# Mutations in an antibody Fv against a Serratia zinc ribbon protein

The starting design was an antibody Fv with both variable domains resting on helices and loops of a zinc ribbon domain-containing protein from Serratia.

Target sequence: MVIFSKRSQPQVNGTIKCPFCAELINPEAIKCKHCGSDVSEHMASPQSASFSLRDIDYTTLLVRSDNLVSLDDGVVKTLAEKMKKQSKSVYPSHIFAEYQGDVTYVKYLLPSTLQEDFVKRLKYWIGRG

Starting design: VH: EVQLVQSGAEVKKPGESLKISCKGSGYTIANYGMHWVRQAPGQRLEWMGSIEKNLNKIAYNQKFKDRFVFSLDTSVSTAYLQISSLKAEDTAVYYCARSYRTRMDYWGQGTTVTVSS VL: DIQMTQSPSSVSASVGDRVTITCSASQGEHVILNWYQQKPGKAPKLLIYHASTLQSGVPSRFSGSGSGTDFTLTISSLQPEDFATYYCQYIYAGVYTFGGGTKLEIK

Predicted starting complex, target first:
Amino acid sequence: MVIFSKRSQPQVNGTIKCPFCAELINPEAIKCKHCGSDVSEHMASPQSASFSLRDIDYTTLLVRSDNLVSLDDGVVKTLAEKMKKQSKSVYPSHIFAEYQGDVTYVKYLLPSTLQEDFVKRLKYWIGRG
Amino acid sequence: EVQLVQSGAEVKKPGESLKISCKGSGYTIANYGMHWVRQAPGQRLEWMGSIEKNLNKIAYNQKFKDRFVFSLDTSVSTAYLQISSLKAEDTAVYYCARSYRTRMDYWGQGTTVTVSS
Amino acid sequence: DIQMTQSPSSVSASVGDRVTITCSASQGEHVILNWYQQKPGKAPKLLIYHASTLQSGVPSRFSGSGSGTDFTLTISSLQPEDFATYYCQYIYAGVYTFGGGTKLEIK
Repeated sequence: MVIFSKRSQPQVNGTIKCPFCAELINPEAIKCKHCGSDVSEHMASPQSASFSLRDIDYTTLLVRSDNLVSLDDGVVKTLAEKMKKQSKSVYPSHIFAEYQGDVTYVKYLLPSTLQEDFVKRLKYWIGRG
Repeated sequence: EVQLVQSGAEVKKPGESLKISCKGSGYTIANYGMHWVRQAPGQRLEWMGSIEKNLNKIAYNQKFKDRFVFSLDTSVSTAYLQISSLKAEDTAVYYCARSYRTRMDYWGQGTTVTVSS
Repeated sequence: DIQMTQSPSSVSASVGDRVTITCSASQGEHVILNWYQQKPGKAPKLLIYHASTLQSGVPSRFSGSGSGTDFTLTISSLQPEDFATYYCQYIYAGVYTFGGGTKLEIK
């Protein structure tokens, strides 16, 4: 009878199928290691022009002064503003939840003494205004 | 595909200045960090710093905070490294590299700079 | 700041050999370590990121391991195209630091 087309589904163990050759690849892949196809539009981001929290260089969140490393709160504020602008929600808790996986990813790249401060400052700026 | 294409080799005298370009294609250059890395003849790679346009942030390695200026022009998808008051010790290959999730996944071909005489 | 010691500085090996290269940091906390391959006259190429994750398009004979302060790049069966200089790259507290490099030469 009528056959409905089905799309490939995410695969076990944090790998996914390449949309071109069906071989398993890293979810973060830009190119398929098996067939060489550019998978960036299908895998990492549906919008190549959009801002993605995971794509930032986390070192931009840091400032050094007299051998001390601290958060650059102005950069954290800018990050929060971009998250709010991209989000479909106006509610701070929903905006944060939408990015929770990405925030956790970036958080654990920071020095341990700054990790909770990063989350606290990010929530603060998402809640402002 | 992502590509970074740098301007050609430069031969300069001490005290002169130069500007290296790094044109990005296949992605939105403003959405990623752009790093500069130099390599003097026979020496290791040396991180110079980065520019992240979307966060309005420029970070310099302390060694390179004087005489070296990073910039990015999104209208032509090009990053720039400007070096002033060139010294013989600035003789090196200069690379631009895109950062993606704390790694340099795409590199320019390098620009050879020779400062002598 | 944290110093990186990459060793050996050079190694001579034959096709088919297993090669191990190490990088050690003087201290470590939330260290991100990447590995790059550089051939003469060419830009570096990312091999492994975050200590053990293989970059797309890199052959599976390359592997990375380690955590804390000690990290290892292993080439399980050396191929002719693997003769190059290898660099670790350590990221800590907003600073990127390259190791001294390991030149891998054909025996």

All structures and effects on binding here were computational predictions, not measurements. Numbering is sequential along each chain. Binder residues carry the prefix VH or VL, and unprefixed residues belong to the target.

At the centre, VH H35 and VL Y96 hydrogen-bonded to target D57. VH L55 lay against hydrophobic I56, V75 and L79, while VH K57 formed a salt bridge with D72. The light chain reached Y58, R64, L109 and S112.

## VH E52Y and VL H30N

VH E52, in CDR-H2, rested against T60, and VL H30, in CDR-L1, only grazed the stretch around L110. The mutant was predicted to strengthen binding greatly and became the best design so far.

In a shifted pose, VH Y52 covered both I56 and T60, while VL N30 met L109 and hydrogen-bonded to the L110 backbone. Replacing a carboxylate near acidic D57 may have helped, as may the backbone bond, but the two effects were not separated.

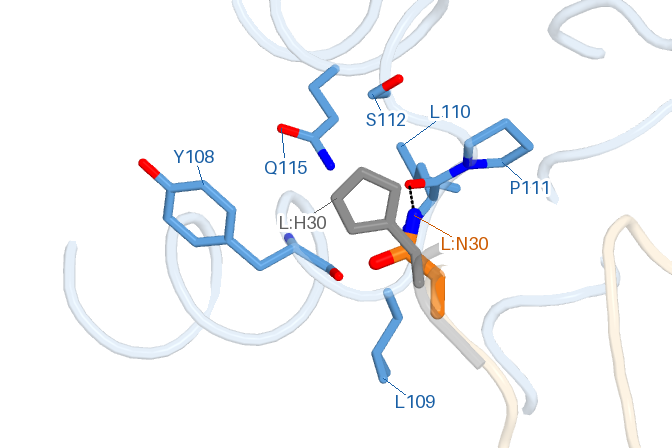
VL H30N beside target Y108 to S112 and Q115, with the old side chain gray, the new one orange and target residues blue. Each close-up shows one of several predicted models, with close polar atoms joined by dashes; some don't hold up in repeat predictions, and the text doesn't count them.

## VH L55M and VL G94S

VH L55 now contacted T60, T78 and L79, while VL G94, in CDR-L3, skimmed T59, L62 and R64. The modelled interaction got weaker, and both mutations were dropped.

VH M55 kept only L79, and VL S94 added no firm contact. The pose moved, and the loss of hydrogen bonds from VH H35 and VH S99 to D57 may have contributed.

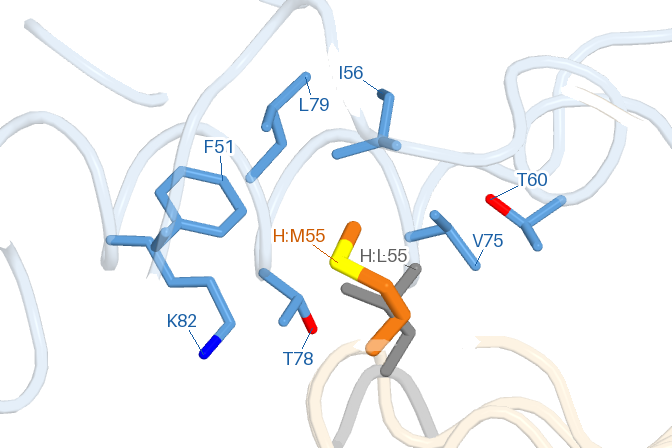
VH L55M among target T60, V75, T78 and L79.

## VH N54Y, VL Y92E and VL G94S

All three old residues made only glancing contacts: VH N54 with T78 and K82, VL Y92 with Y58, and VL G94 around L62. The combination was predicted to be tolerated, without gain, and was not kept.

VH Y54 lay against F51, I56 and K82, and VL E92 formed a salt bridge with R64. Losses in the shifted pose, including the contact between VH Y52 and I56, perhaps offset these additions.

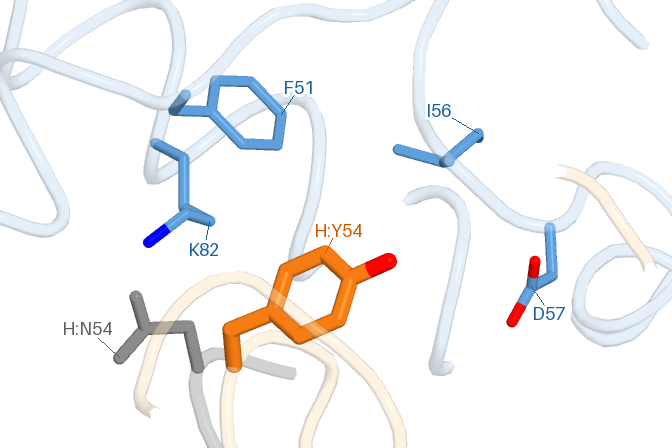
VH N54Y near target F51, I56 and K82, with the old binder laid onto the new pose.

## VH L55I, VL E29D and VL I32L

VH L55 touched T60, T78 and L79, VL E29 hydrogen-bonded to the S112 side chain and backbone, and VL I32 contacted Y58 and L109. The calculation disfavored this mutant.

VL L32 retained both partners, but VH I55 lost L79 and VL D29 had no stable contact. Aspartate, one carbon shorter than glutamate, probably could not reach S112.

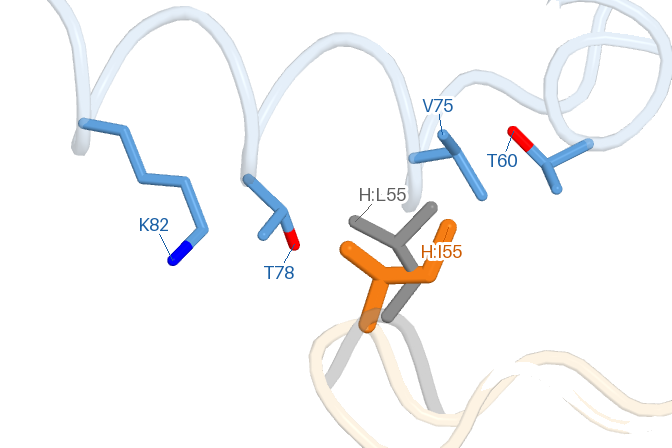
VH L55I near target T60, V75 and T78, with the old binder laid onto the new pose.

## VL N30W, VL Y92T and VL V95G

VL N30 held L109 and the L110 backbone, VL Y92 brushed Y58, and VL V95 leaned on R64. This set came out behind in the prediction.

Neither VL W30 nor VL G95 kept a steady contact, and VL T92 only grazed T59. Tryptophan may have been too bulky for the asparagine's site, while glycine left no side chain to meet R64.

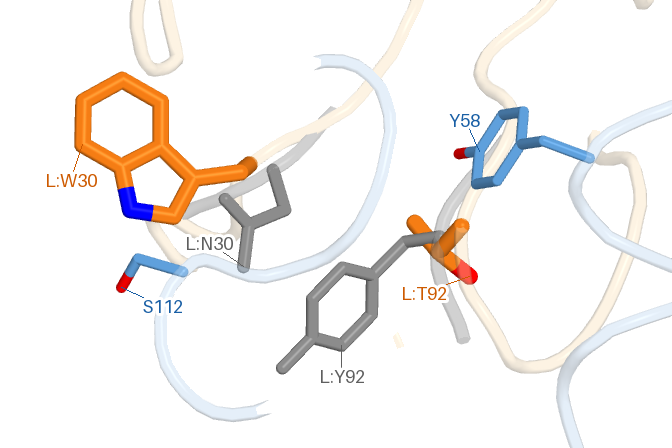
VL N30W and VL Y92T with target Y58 and S112, the old binder laid onto the new pose.

## VH L55M and VL I32V

VH L55 sat against T60, T78 and L79, and VL I32 spanned Y58 and L109. Changing them together was predicted to be severely damaging.

VH M55 reached T78, L79 and K82, but VL V32 lost L109 and scarcely met Y58. The smaller side chain plausibly loosened this hydrophobic contact, although hydrogen bonds from VH to D57 and Y58 also disappeared.

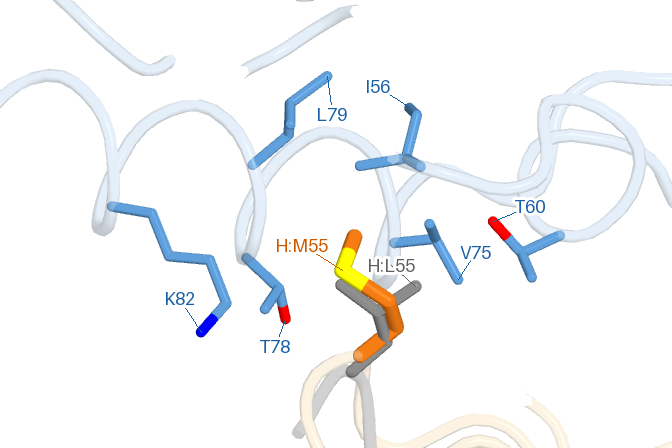
VH L55M near target T78, L79 and K82, with the old binder laid onto the new pose.

## VL N30H and VL I32V

Both old residues touched L109, with VL N30 also bonding to the L110 backbone and VL I32 meeting Y58. The pair was predicted to weaken binding.

VL H30 bonded to the L110 and S112 backbones and VL V32 retained Y58, but neither held L109 in the shifted pose. Both mutants containing VL V32 had lost ground, which suggested, without isolating the effect, that valine was too small.

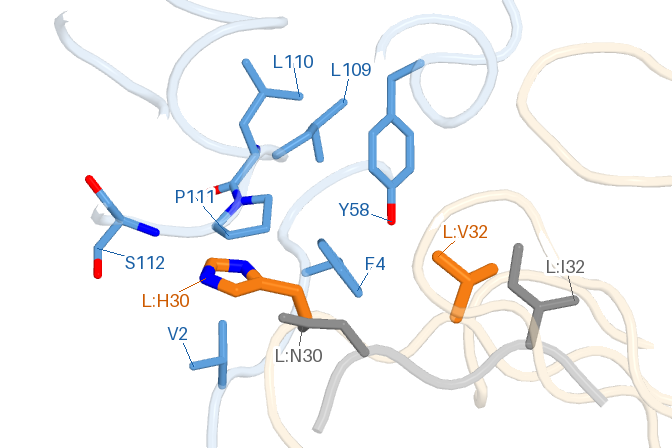
VL N30H and VL I32V beside target Y58 and L109 to S112.

## VH Y52I, VH T102V and VL Y92N

VH Y52 covered I56 and T60. VH T102, in CDR-H3, touched Y58 and hydrogen-bonded to its backbone, while its own backbone bonded to D57. VL Y92 hardly reached Y58. The modelled interaction became much weaker.

VH I52 lost I56, VH V102 lost both hydrogen bonds, and VL E29 parted from S112 as the pose moved. Removing the aromatic ring and the threonine hydroxyl probably outweighed a new bond from VL N92 to R64.

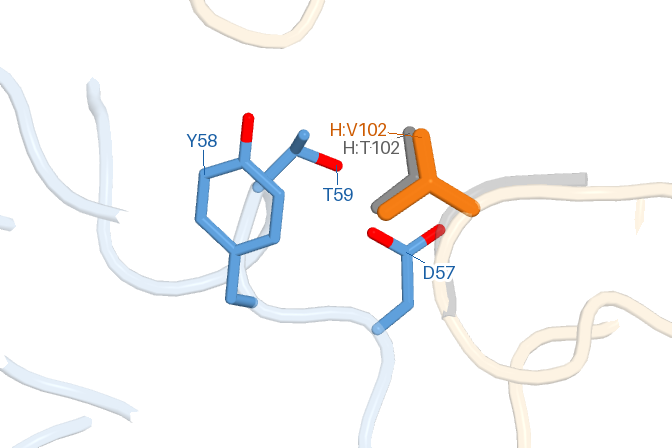
VH T102V beside target D57, Y58 and T59, with the old binder laid onto the new pose.

## VH N54Y, VH L55M and VH R103E

VH N54 skimmed T78 and K82, VH L55 contacted T60, T78 and L79, and VH R103 had no stable partner. The mutant came out ahead in the prediction, and all three mutations joined the best design so far.

VH Y54 met I56 and bonded through its backbone to K82, while VH M55 lay across T60, V75 and L79. VH Y52 gained a hydrogen bond to D57 as VH H35 and VH S99 lost theirs. Since methionine had also appeared in disfavored mutants, any benefit may have depended on its neighbours. VH E103 made no steady contact, so contacts could not explain its role.

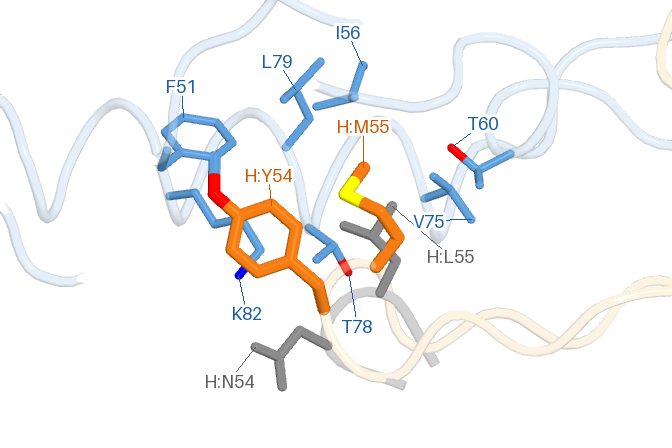
VH L55M and VH N54Y among target I56, T60, V75, L79 and K82.

## VH Y54W and VH T102D

VH Y54 engaged I56 and K82, and VH T102 rested on Y58. The calculation disfavored the pair relative to the updated best design so far.

VH W54 still contacted F51, I56 and K82, but VH D102 left Y58 and only brushed D57. Placing a carboxylate near that acidic residue was a likely cost, though tryptophan's share remained unknown.

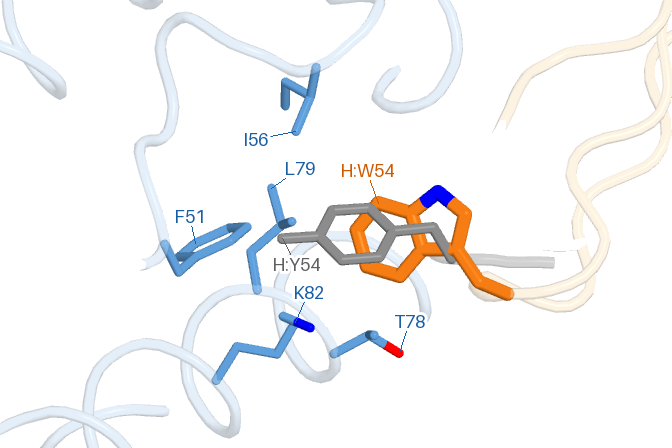
VH Y54W beside target F51, I56 and K82.

## VL A93H and VL Y96K

VL A93 made only light contacts, including R64, V69 and P111. VL Y96 hydrogen-bonded to D57 and touched T59. These mutations were predicted to be advantageous together and entered the best design so far.

VL H93 settled against V69 and P111, with its backbone bonding to R64. VL K96 formed a salt bridge with D57 and a hydrogen bond to T59. Better filling and complementary charge could both have contributed.

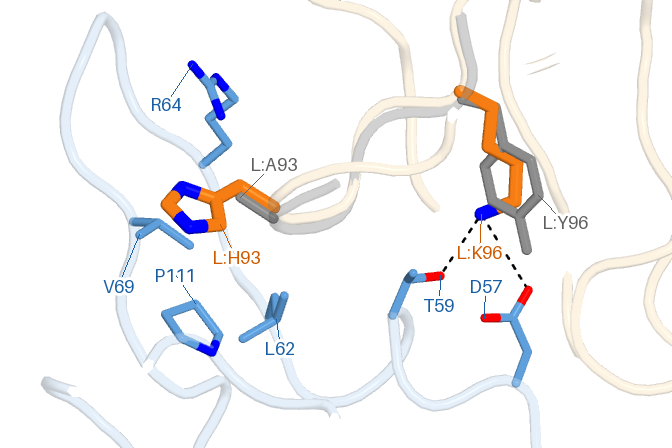
VL A93H and VL Y96K with target D57, T59, R64, V69 and P111.

## VL I32Y and VL V95D

At this stage VL I32 contacted Y58, and VL V95 lay against R64. Predicted binding was essentially unchanged, and neither mutation was carried forward.

VL Y32 added contact with L109 and a bond to its backbone, and VL D95 formed a salt bridge with R64. However, VL N30 lost L109 and VL E29 lost a bond to S112, suggesting an even exchange.

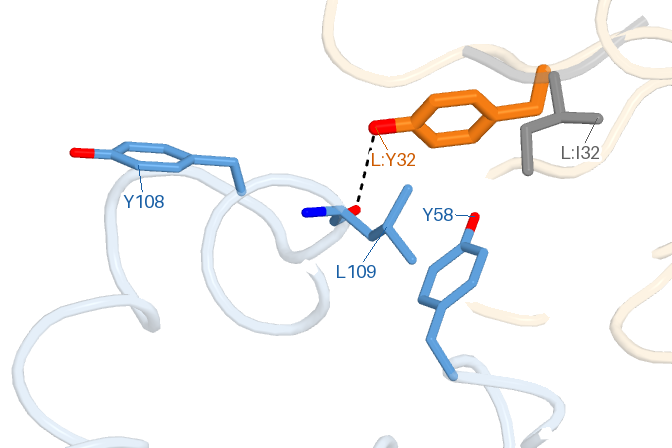
VL I32Y beside target Y58, Y108 and L109.

## VH K57Q and VL V95P

VH K57 paired with D72, bonded to the T60 and L62 backbones, and touched T60 and V75. VL V95 contacted R64. The mutant fell far behind in the prediction.

VH Q57 lost the salt bridge and the L62 bond, whereas VL P95 still met R64. The missing positive charge was the likeliest cause, although proline might have altered CDR-L3 and contributed to the shift in pose.

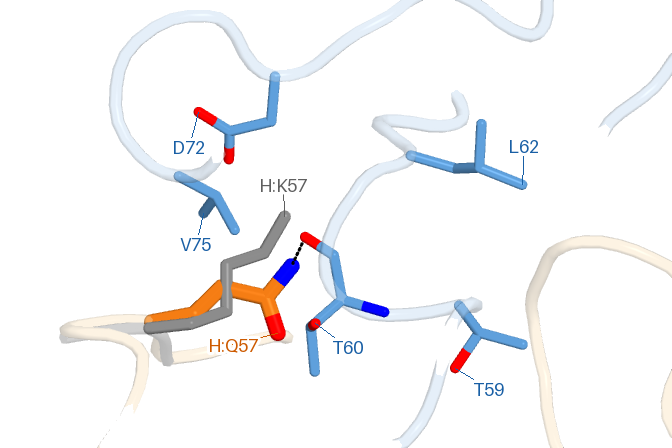
VH K57Q near target T60, L62, D72 and V75, with the old binder laid onto the new pose.

## VH R101K and VL V95T

VH R101 rested against D55, and VL V95 against R64. The pair was predicted to be tolerated but offered no advantage, so it was not kept.

Both contacts survived a shift in pose, and VH K101 added a hydrogen bond to Y105. Conserving charge at one site and branched shape at the other probably explained the neutral result.

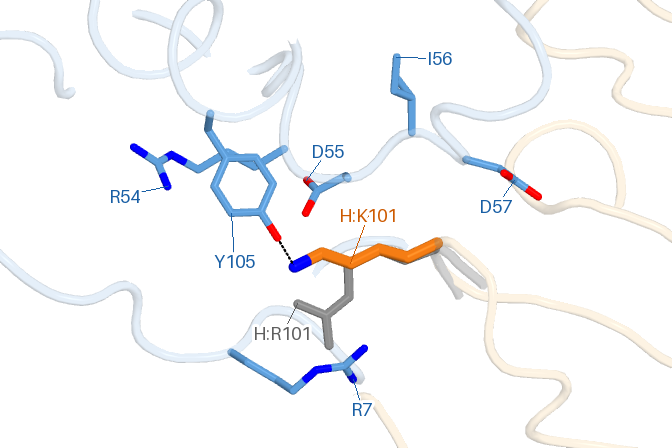
VH R101K near target R54, D55 and Y105.

## The final design

The best design overall combined VH E52Y, VH N54Y, VH L55M and VH R103E with VL H30N, VL A93H and VL Y96K. Its interface was confidently modelled, and its predicted binding was far stronger than at the start.

Final sequences: VH: EVQLVQSGAEVKKPGESLKISCKGSGYTIANYGMHWVRQAPGQRLEWMGSIYKYMNKIAYNQKFKDRFVFSLDTSVSTAYLQISSLKAEDTAVYYCARSYRTEMDYWGQGTTVTVSS VL: DIQMTQSPSSVSASVGDRVTITCSASQGENVILNWYQQKPGKAPKLLIYHASTLQSGVPSRFSGSGSGTDFTLTISSLQPEDFATYYCQYIYHGVKTFGGGTKLEIK

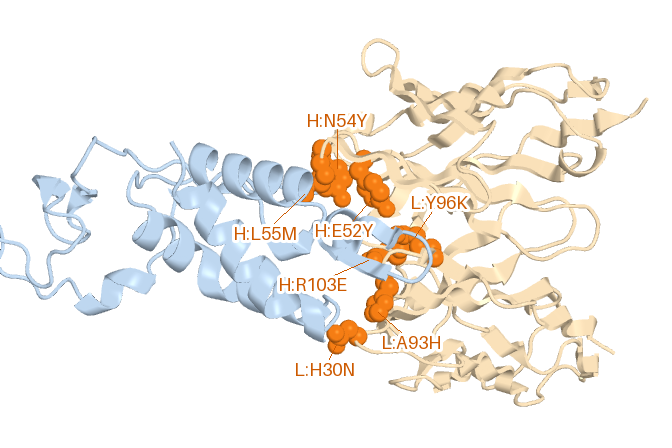
The final complex, with the target pale blue, the binder pale orange and the mutated side chains as orange spheres.

## What this target wants from a binder

The predictions favored positive charges facing two target aspartates, with VH K57 at D72 and VL K96 at D57. They also favored tyrosines at VH 52 and VH 54 around I56 and D57, accompanied by flexible, hydrophobic VH M55 over V75 and L79. On the light chain, the preferred set was a glutamate long enough to reach S112 at VL 29, a compact hydrogen-bonding residue at VL 30, at least isoleucine's bulk at VL 32, and histidine against V69 and P111 at VL 93.

Because mutations always came in groups, individual preferences remained inferences. The calculations argued against neutralizing VH K57, shrinking VH Y52, VL E29 or VL I32, placing tryptophan at VL 30, and replacing VH T102 with valine or aspartate. Extra salt bridges to R64 came with no net predicted gain when existing contacts were lost elsewhere.